This site on SpaK, a type III secretion system chaperone from Pararobbsia, poses a problem of mixed chemistry. It is mostly helical and rich in acidic side chains, with arginines and hydrophobic residues set among them. A binder has to cover the greasy parts while giving nearby charges either a partner or access to water. All structures and binding outcomes here are computed, and none has been checked by experiment.

Target sequence: MHVDVVALLEEGLRMVGRESLISPGLEAHSTIALDFNDSASIMIDQIDGDIWFSATLEITDERWESAALAILECVSEQSEYIASRAPSIFKRPGLVDLYALVSENFLGDAEAFLSALEGFQARVHQLFEVIA

Starting antibody Fv: VH: DVQLQESGPSLVKPSQTLSLTCSVTGDSIKSKLLSWIRKFPGNRLEYMGYVLSIHSEFYNPSLKSRISITRDTSKNQYYLDLNSVTTEDTATYYCANLPRAYWGQGTLVTVSA VL: DIVLTQSPATLSVTPGNSVSLSCRASQSVSDSLHWYQQKSHESPRLLIKYASQSLSGIPSRFSGSGSGTDFTLSINSVETEDFGMYFCQQRYEENFTFGGGTKLEIK

Predicted starting complex, target first:
């Protein structure tokens, strides 16, 4: 199934009075990047009909080890907008990726989609705080 | 068939906190945007604020630290708290989901000594 | 805050005639301008969204036009149930301000 992610995003931003943030040249891409206020960029991808949210954060190996329990507690919390209930985390040299498959229940209208996106942004911010 | 209904005291004394409840039936309030709007005597409408989630909210700057909009999804209710009221806060208060065009019936709150 | 100025403040009309109500914004609101009707002792009723988009259940005699700063609500062949207050609201940016209203009354 094809989801018009750009339309969902634009409609959602208009509902919360952030229409002025819509770039005139916002185009359909394989990846959409969003910069929420004081948070890391959120990436939105549509892959084989699935909608994924992701973010990448910088972290030293030393901090990864010292914050491991706190990181696990952060990513183990469940959210209804995530199809698998909790996000996936991938460690790379100097980086950590957070991924969430968006539940179909949150792709049916712009209110639901925006709430899912802001929920993911809050999780990313929470992770950022944990690893700082 | 979604319905919104405001409830709370009709009379509040100056300096007290005005507390209202918006009860929603016919749909879950999860992932729904809710606004509070008030109408003063003389037919002037004022937007008070909205809540969508714990991380997505707005309050009218003229109300600043006096206003709080919260929700309880287990009770399917939203709440408005307005602190330190004066007679100028006398108005009819509405809860509304503006994107879906649902409004409560409104509740008149009078602030009087 | 974006100020919305509605004119006229009061509009007297004989049923069957057509009218236009004006809403002017202090800065561009693109097409994020919505029109409401409010009769005595009732909640506001959305008539037109996004300047010109019609809604299910609203009589076709209501139509909207404009963009940017100048907006118009048109009512063709006013009916007796149309009398009451009319408000515009912008939702282009927070604070989602309302206009001062136009009272539509029988001539």

Numbering is sequential along each chain. H: and L: mark the heavy and light chains, and residues without a prefix belong to the target.

In the starting model, the heavy chain covers the helix running from E111 to A122. H:L33, H:N97 and H:R100 converge on E111, while H:L52 lies against L114 and S115. The light chain mainly faces the stretch from R14 to E19, sharing its hydrophobic M15 and V16 with the heavy chain. Each variant is built on the baseline, the best design up to that point, and compared with it.

L:S32R, in CDR-L1, sharply reduces predicted binding. The serine hydrogen bonds to both R14 and E19, which a hydroxyl can do because it both accepts and donates. With arginine, the model no longer places the antibody reliably, so there are no new contacts to read. Arginine could in principle pair with E19, but it is probably too long for this spot, and it brings a positive charge close to R14.

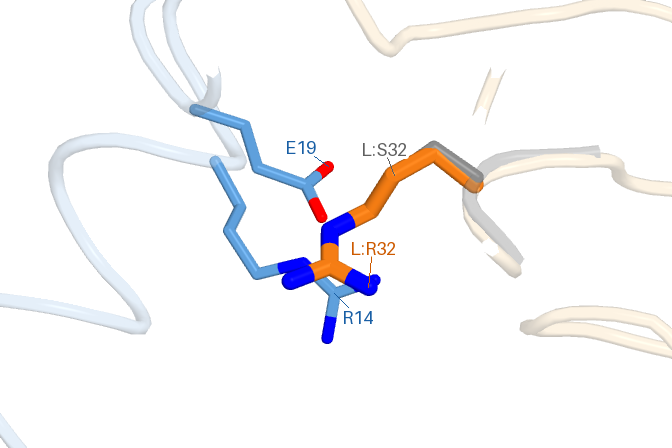
L:S32R is laid onto the baseline pose near R14 and E19, with the old side chain gray, the new one orange and target residues blue. These views use one predicted model apiece and draw its polar contacts as dashes; a bond that most other predictions lack is treated as absent in the text.

H:S31N, in CDR-H1, gives a better predicted binder. The serine touches A112 and hydrogen bonds to S115. Asparagine keeps both interactions and also rests against F106 and S115. Its amide seems to fill a little more space without giving up the polar bond. This variant becomes the baseline.

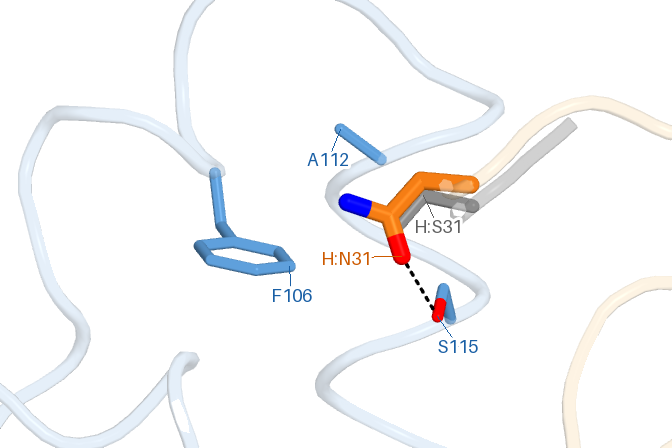
H:S31N is shown with F106, A112 and S115.

H:N31G is predicted to be severely damaging. Where asparagine reached F106, A112 and S115, glycine has no side chain to offer, and the complex has no dependable modelled arrangement. Lost contacts and a more flexible CDR-H1 could both contribute. H:N31 stays.

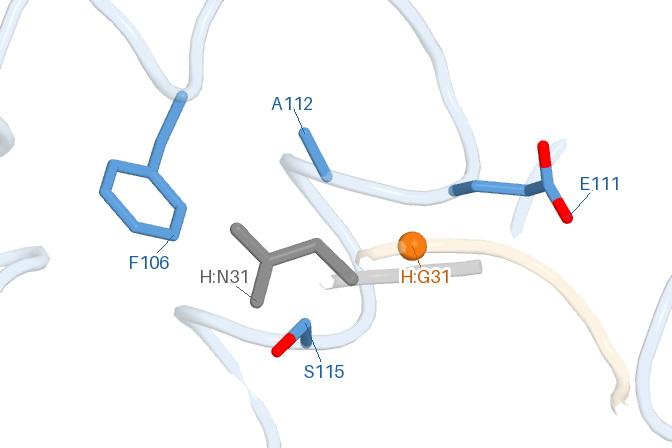
H:N31G is laid onto the baseline pose beside F106, E111, A112 and S115.

With L:D31G, in CDR-L1, predicted binding is reduced. The aspartate forms a salt bridge with R14, though it also sits near the like charge of E19. Glycine makes no lasting contact, and the neighboring L:S32 loses its hydrogen bonds to R14 and E19. The salt bridge, perhaps along with the local loop shape it supports, appears to be worth more than relief from the repulsion.

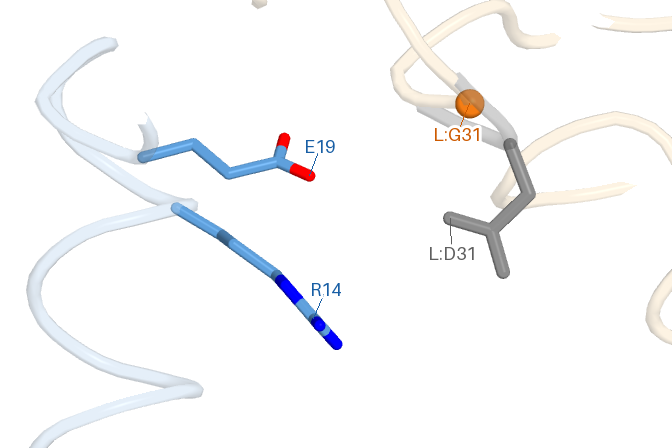
L:D31G is shown with R14 and E19.

H:N31L makes a poorer predicted binder. Leucine is close to asparagine in size, yet it gives up the contacts with F106, A112 and S115 and only grazes E111. It also cannot hydrogen bond to S115. Taken with the serine and glycine results, this suggests that the position needs a compact polar side chain and that bulk alone is no substitute.

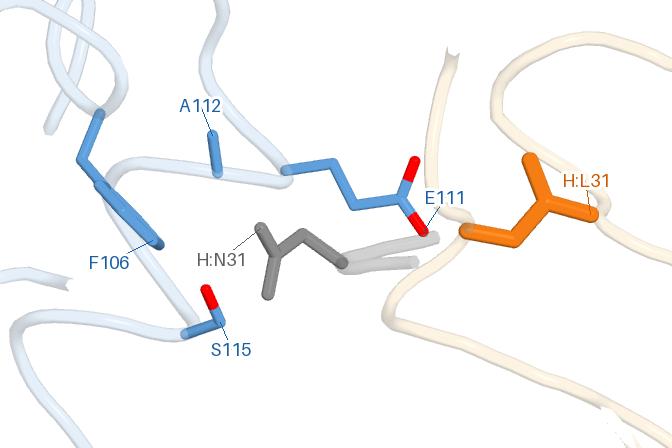
H:N31L is shown with F106, E111, A112 and S115.

L:R91G, in CDR-L3, is predicted to be advantageous. Both the arginine and the glycine are only marginally in contact with R14 and G17, so the changes lie elsewhere. H:L33 gains contact with V16 and L:E94 with R18, while a hydrogen bond from L:S30 to E19 disappears. Removing a long, positive side chain near R14 may let the surrounding loops settle more closely, although the contacts at the position itself do not show why. The baseline now carries H:S31N + L:R91G.

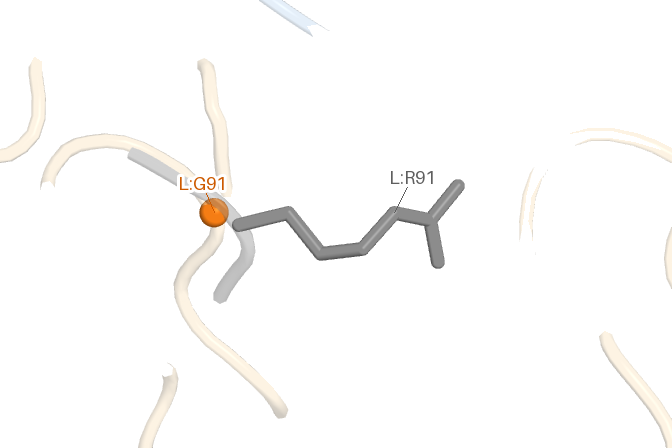
L:R91G is shown with no target residue close enough to be drawn.

H:L33F, in CDR-H1, cuts predicted binding heavily. The leucine sits against M15, V16 and E111, and its backbone hydrogen bonds to E111. Phenylalanine keeps all of this and reaches L114 as well, but H:P99 loses its contact with E111. These changes hardly explain so large a drop. One possibility is that the rigid ring crowds a space that leucine already fills well.

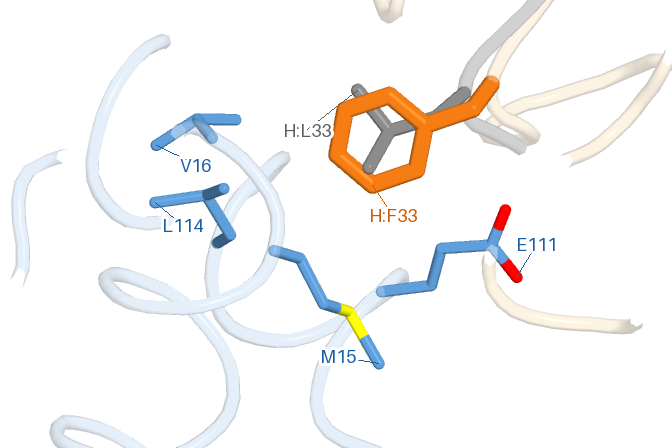
H:L33F is shown with M15, V16, E111 and L114.

H:H55M, in CDR-H2, yields a much poorer predicted binder. In the baseline, the histidine lies against G119 and A122. Methionine retains only A122, and the contact between L:E94 and R18 is lost too. A glycine and an alanine leave a shallow patch on a helix, which a flat ring may cover better than a flexible chain does.

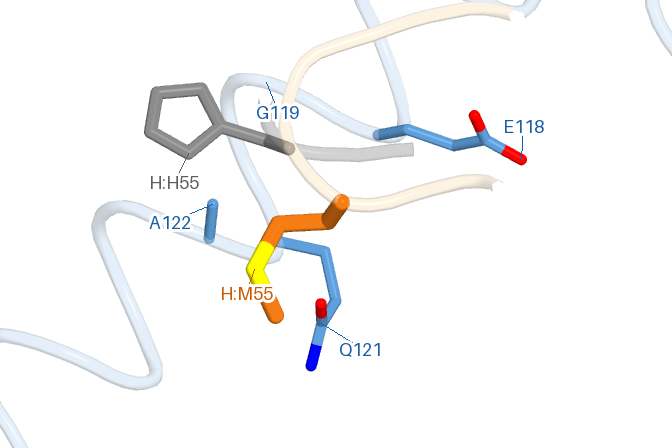
H:H55M is shown with E118, G119, Q121 and A122.

H:N97G, in CDR-H3, is predicted to be damaging. The asparagine hydrogen bonds to E111, whereas glycine has no persistent contact with the target. H:K32 picks up a salt bridge to E111, but H:N31 loses F106, H:P99 loses E111, and H:R100 loses its salt bridge to D109. The asparagine thus seems to help organize the heavy chain around this acidic patch, a role the new charge pair does not replace.

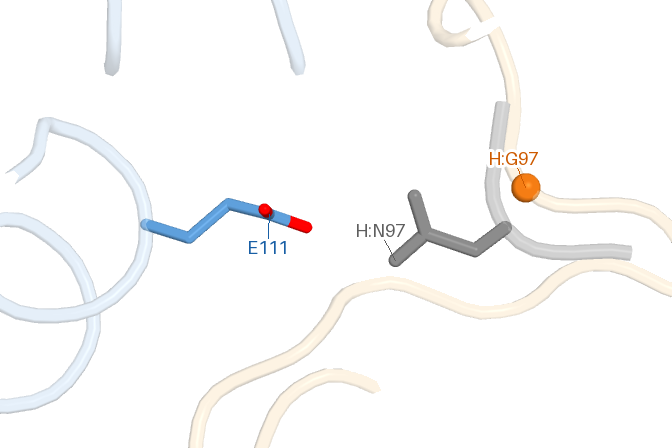
H:N97G is shown with E111.

For H:L52Y, in CDR-H2, predicted binding is greatly reduced. Leucine contacts L114 and S115. Tyrosine adds E111 and E118 and hydrogen bonds to the backbone of E111 and S115, which looks attractive locally. However, H:L33 loses M15 and L:F96 loses G17. The larger side chain may prop the antibody away from the neighboring part of the site.

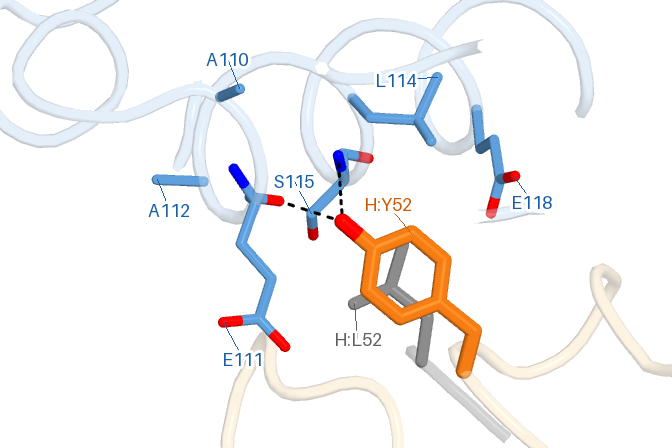
H:L52Y is shown with A110, E111, A112, L114, S115 and E118.

L:S52T, in CDR-L2, leaves predicted binding essentially unchanged. Neither serine nor threonine engages the target consistently, so the extra methyl group presumably has little to affect. The baseline keeps its serine.

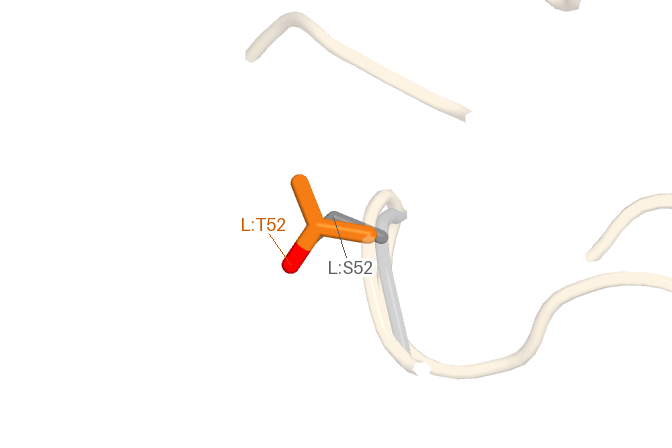
L:S52T is shown with no target residue near enough to appear.

L:F96W, in CDR-L3, lowers predicted binding. Phenylalanine rests on V16 and G17. Tryptophan trades G17 for M15, and H:P99, which itself lies on M15, loses contact with E111. The bigger ring probably intrudes on space used by CDR-H3 and disturbs the fit where the chains meet.

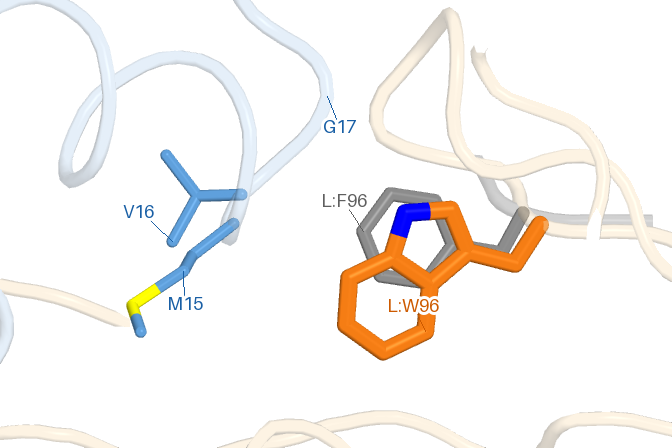
L:F96W is shown with M15, V16 and G17.

H:L52F results in a poorer predicted binder. Like tyrosine, phenylalanine extends beyond L114 and S115 to E111 and E118, though without the hydrogen bonds. A salt bridge also appears between L:E94 and R18, but it is not enough to compensate. Both aromatics fare worse than leucine, so ring bulk between these glutamates is a likely problem, and tyrosine's hydroxyl seems to aggravate it.

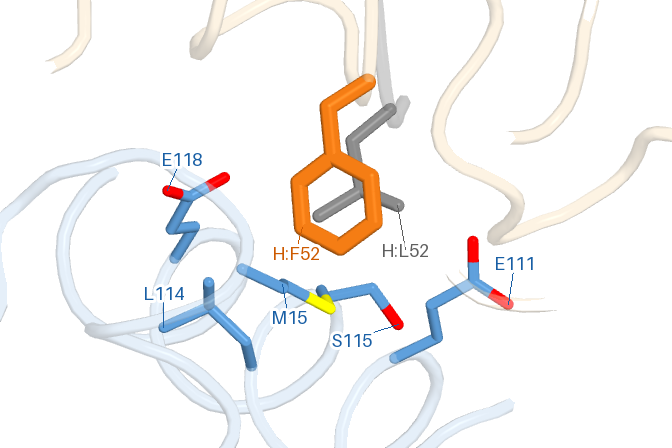
H:L52F is shown with M15, E111, L114, S115 and E118.

L:S32P is predicted to be tolerated, with about the same outcome as the baseline. Proline gives up the serine's hydrogen bonds and merely brushes R14 and E19. H:P99 also loses E111, and L:F96 loses G17. The serine's bonds therefore look dispensable, which suggests that arginine's cost here came from its size or charge. With no clear gain, serine is retained.

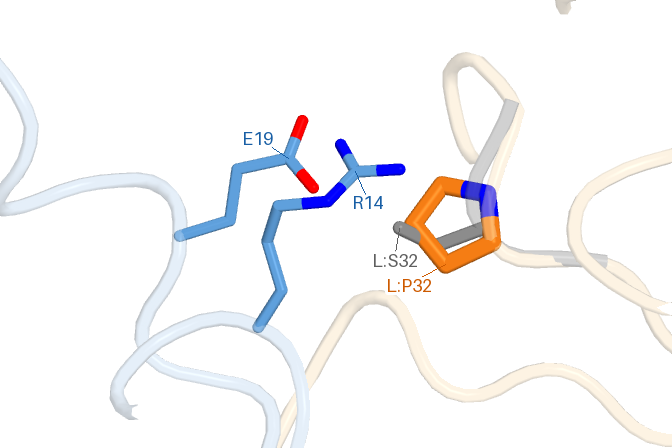
L:S32P is shown with R14 and E19.

With L:E93D, in CDR-L3, predicted binding is improved. Glutamate and aspartate both make only glancing contact with G17, and L:F96 loses its contact with that residue. The mutation keeps the charge and shortens the side chain by a methylene. That might suit the loop's shape, but the contacts do not account for the gain. The mutation is carried forward.

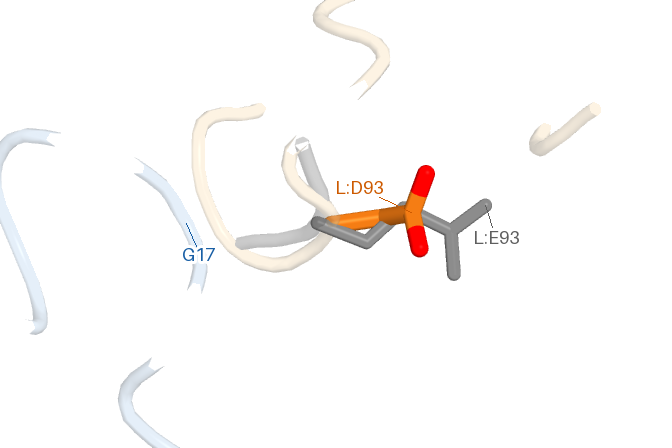
L:E93D is shown with G17.

The best design overall is H:S31N + L:R91G + L:E93D. It is a far better predicted binder than the starting antibody, and its interface is modelled with confidence.

Final sequence: VH: DVQLQESGPSLVKPSQTLSLTCSVTGDSIKNKLLSWIRKFPGNRLEYMGYVLSIHSEFYNPSLKSRISITRDTSKNQYYLDLNSVTTEDTATYYCANLPRAYWGQGTLVTVSA VL: DIVLTQSPATLSVTPGNSVSLSCRASQSVSDSLHWYQQKSHESPRLLIKYASQSLSGIPSRFSGSGSGTDFTLSINSVETEDFGMYFCQQGYDENFTFGGGTKLEIK

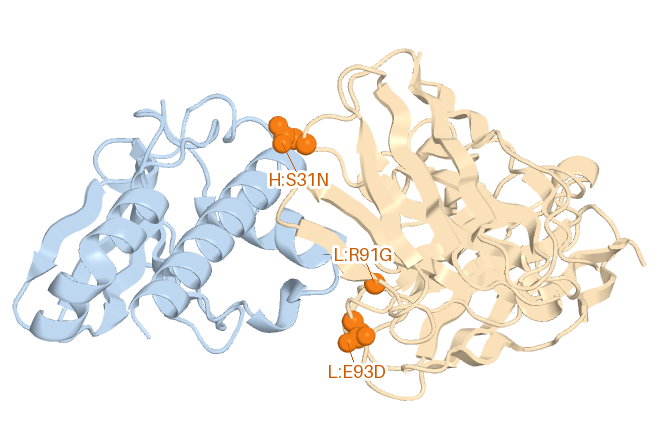
The whole final complex is shown with the target pale blue, the binder pale orange and the side chains that differ from the start as orange spheres.

The predictions favor a binder that meets this target's charges with well-placed polar groups. E111 is the hub, engaged by H:N97, the backbone of H:L33, and H:R100, which also pairs with D109. An acidic residue at L:31 suits R14, and a compact amide at H:31 suits the patch formed by F106, A112 and S115. The H:K30 salt bridge to E80, the H:S56 hydrogen bond to E118 and the contacts of H:Y50, L:Y50 and L:Y92 are present in both the starting and final models, though these positions are untested.

For the nonpolar surface, the predictions favor a close fit: leucine at H:33 over M15 and V16, leucine at H:52 against L114 and S115, phenylalanine at L:96 on V16, and histidine at H:55 by A122. Small residues are preferred at L:32 and L:91, and the shorter acid at L:93, next to where L:E94 makes a backbone hydrogen bond with G17 in the final model. The changes to avoid are arginine at these light-chain positions near R14, glycine in place of the polar anchors at H:31, H:97 and L:31, and larger aromatics at H:33, H:52 and L:96, which reduce predicted binding even when they reach new target residues.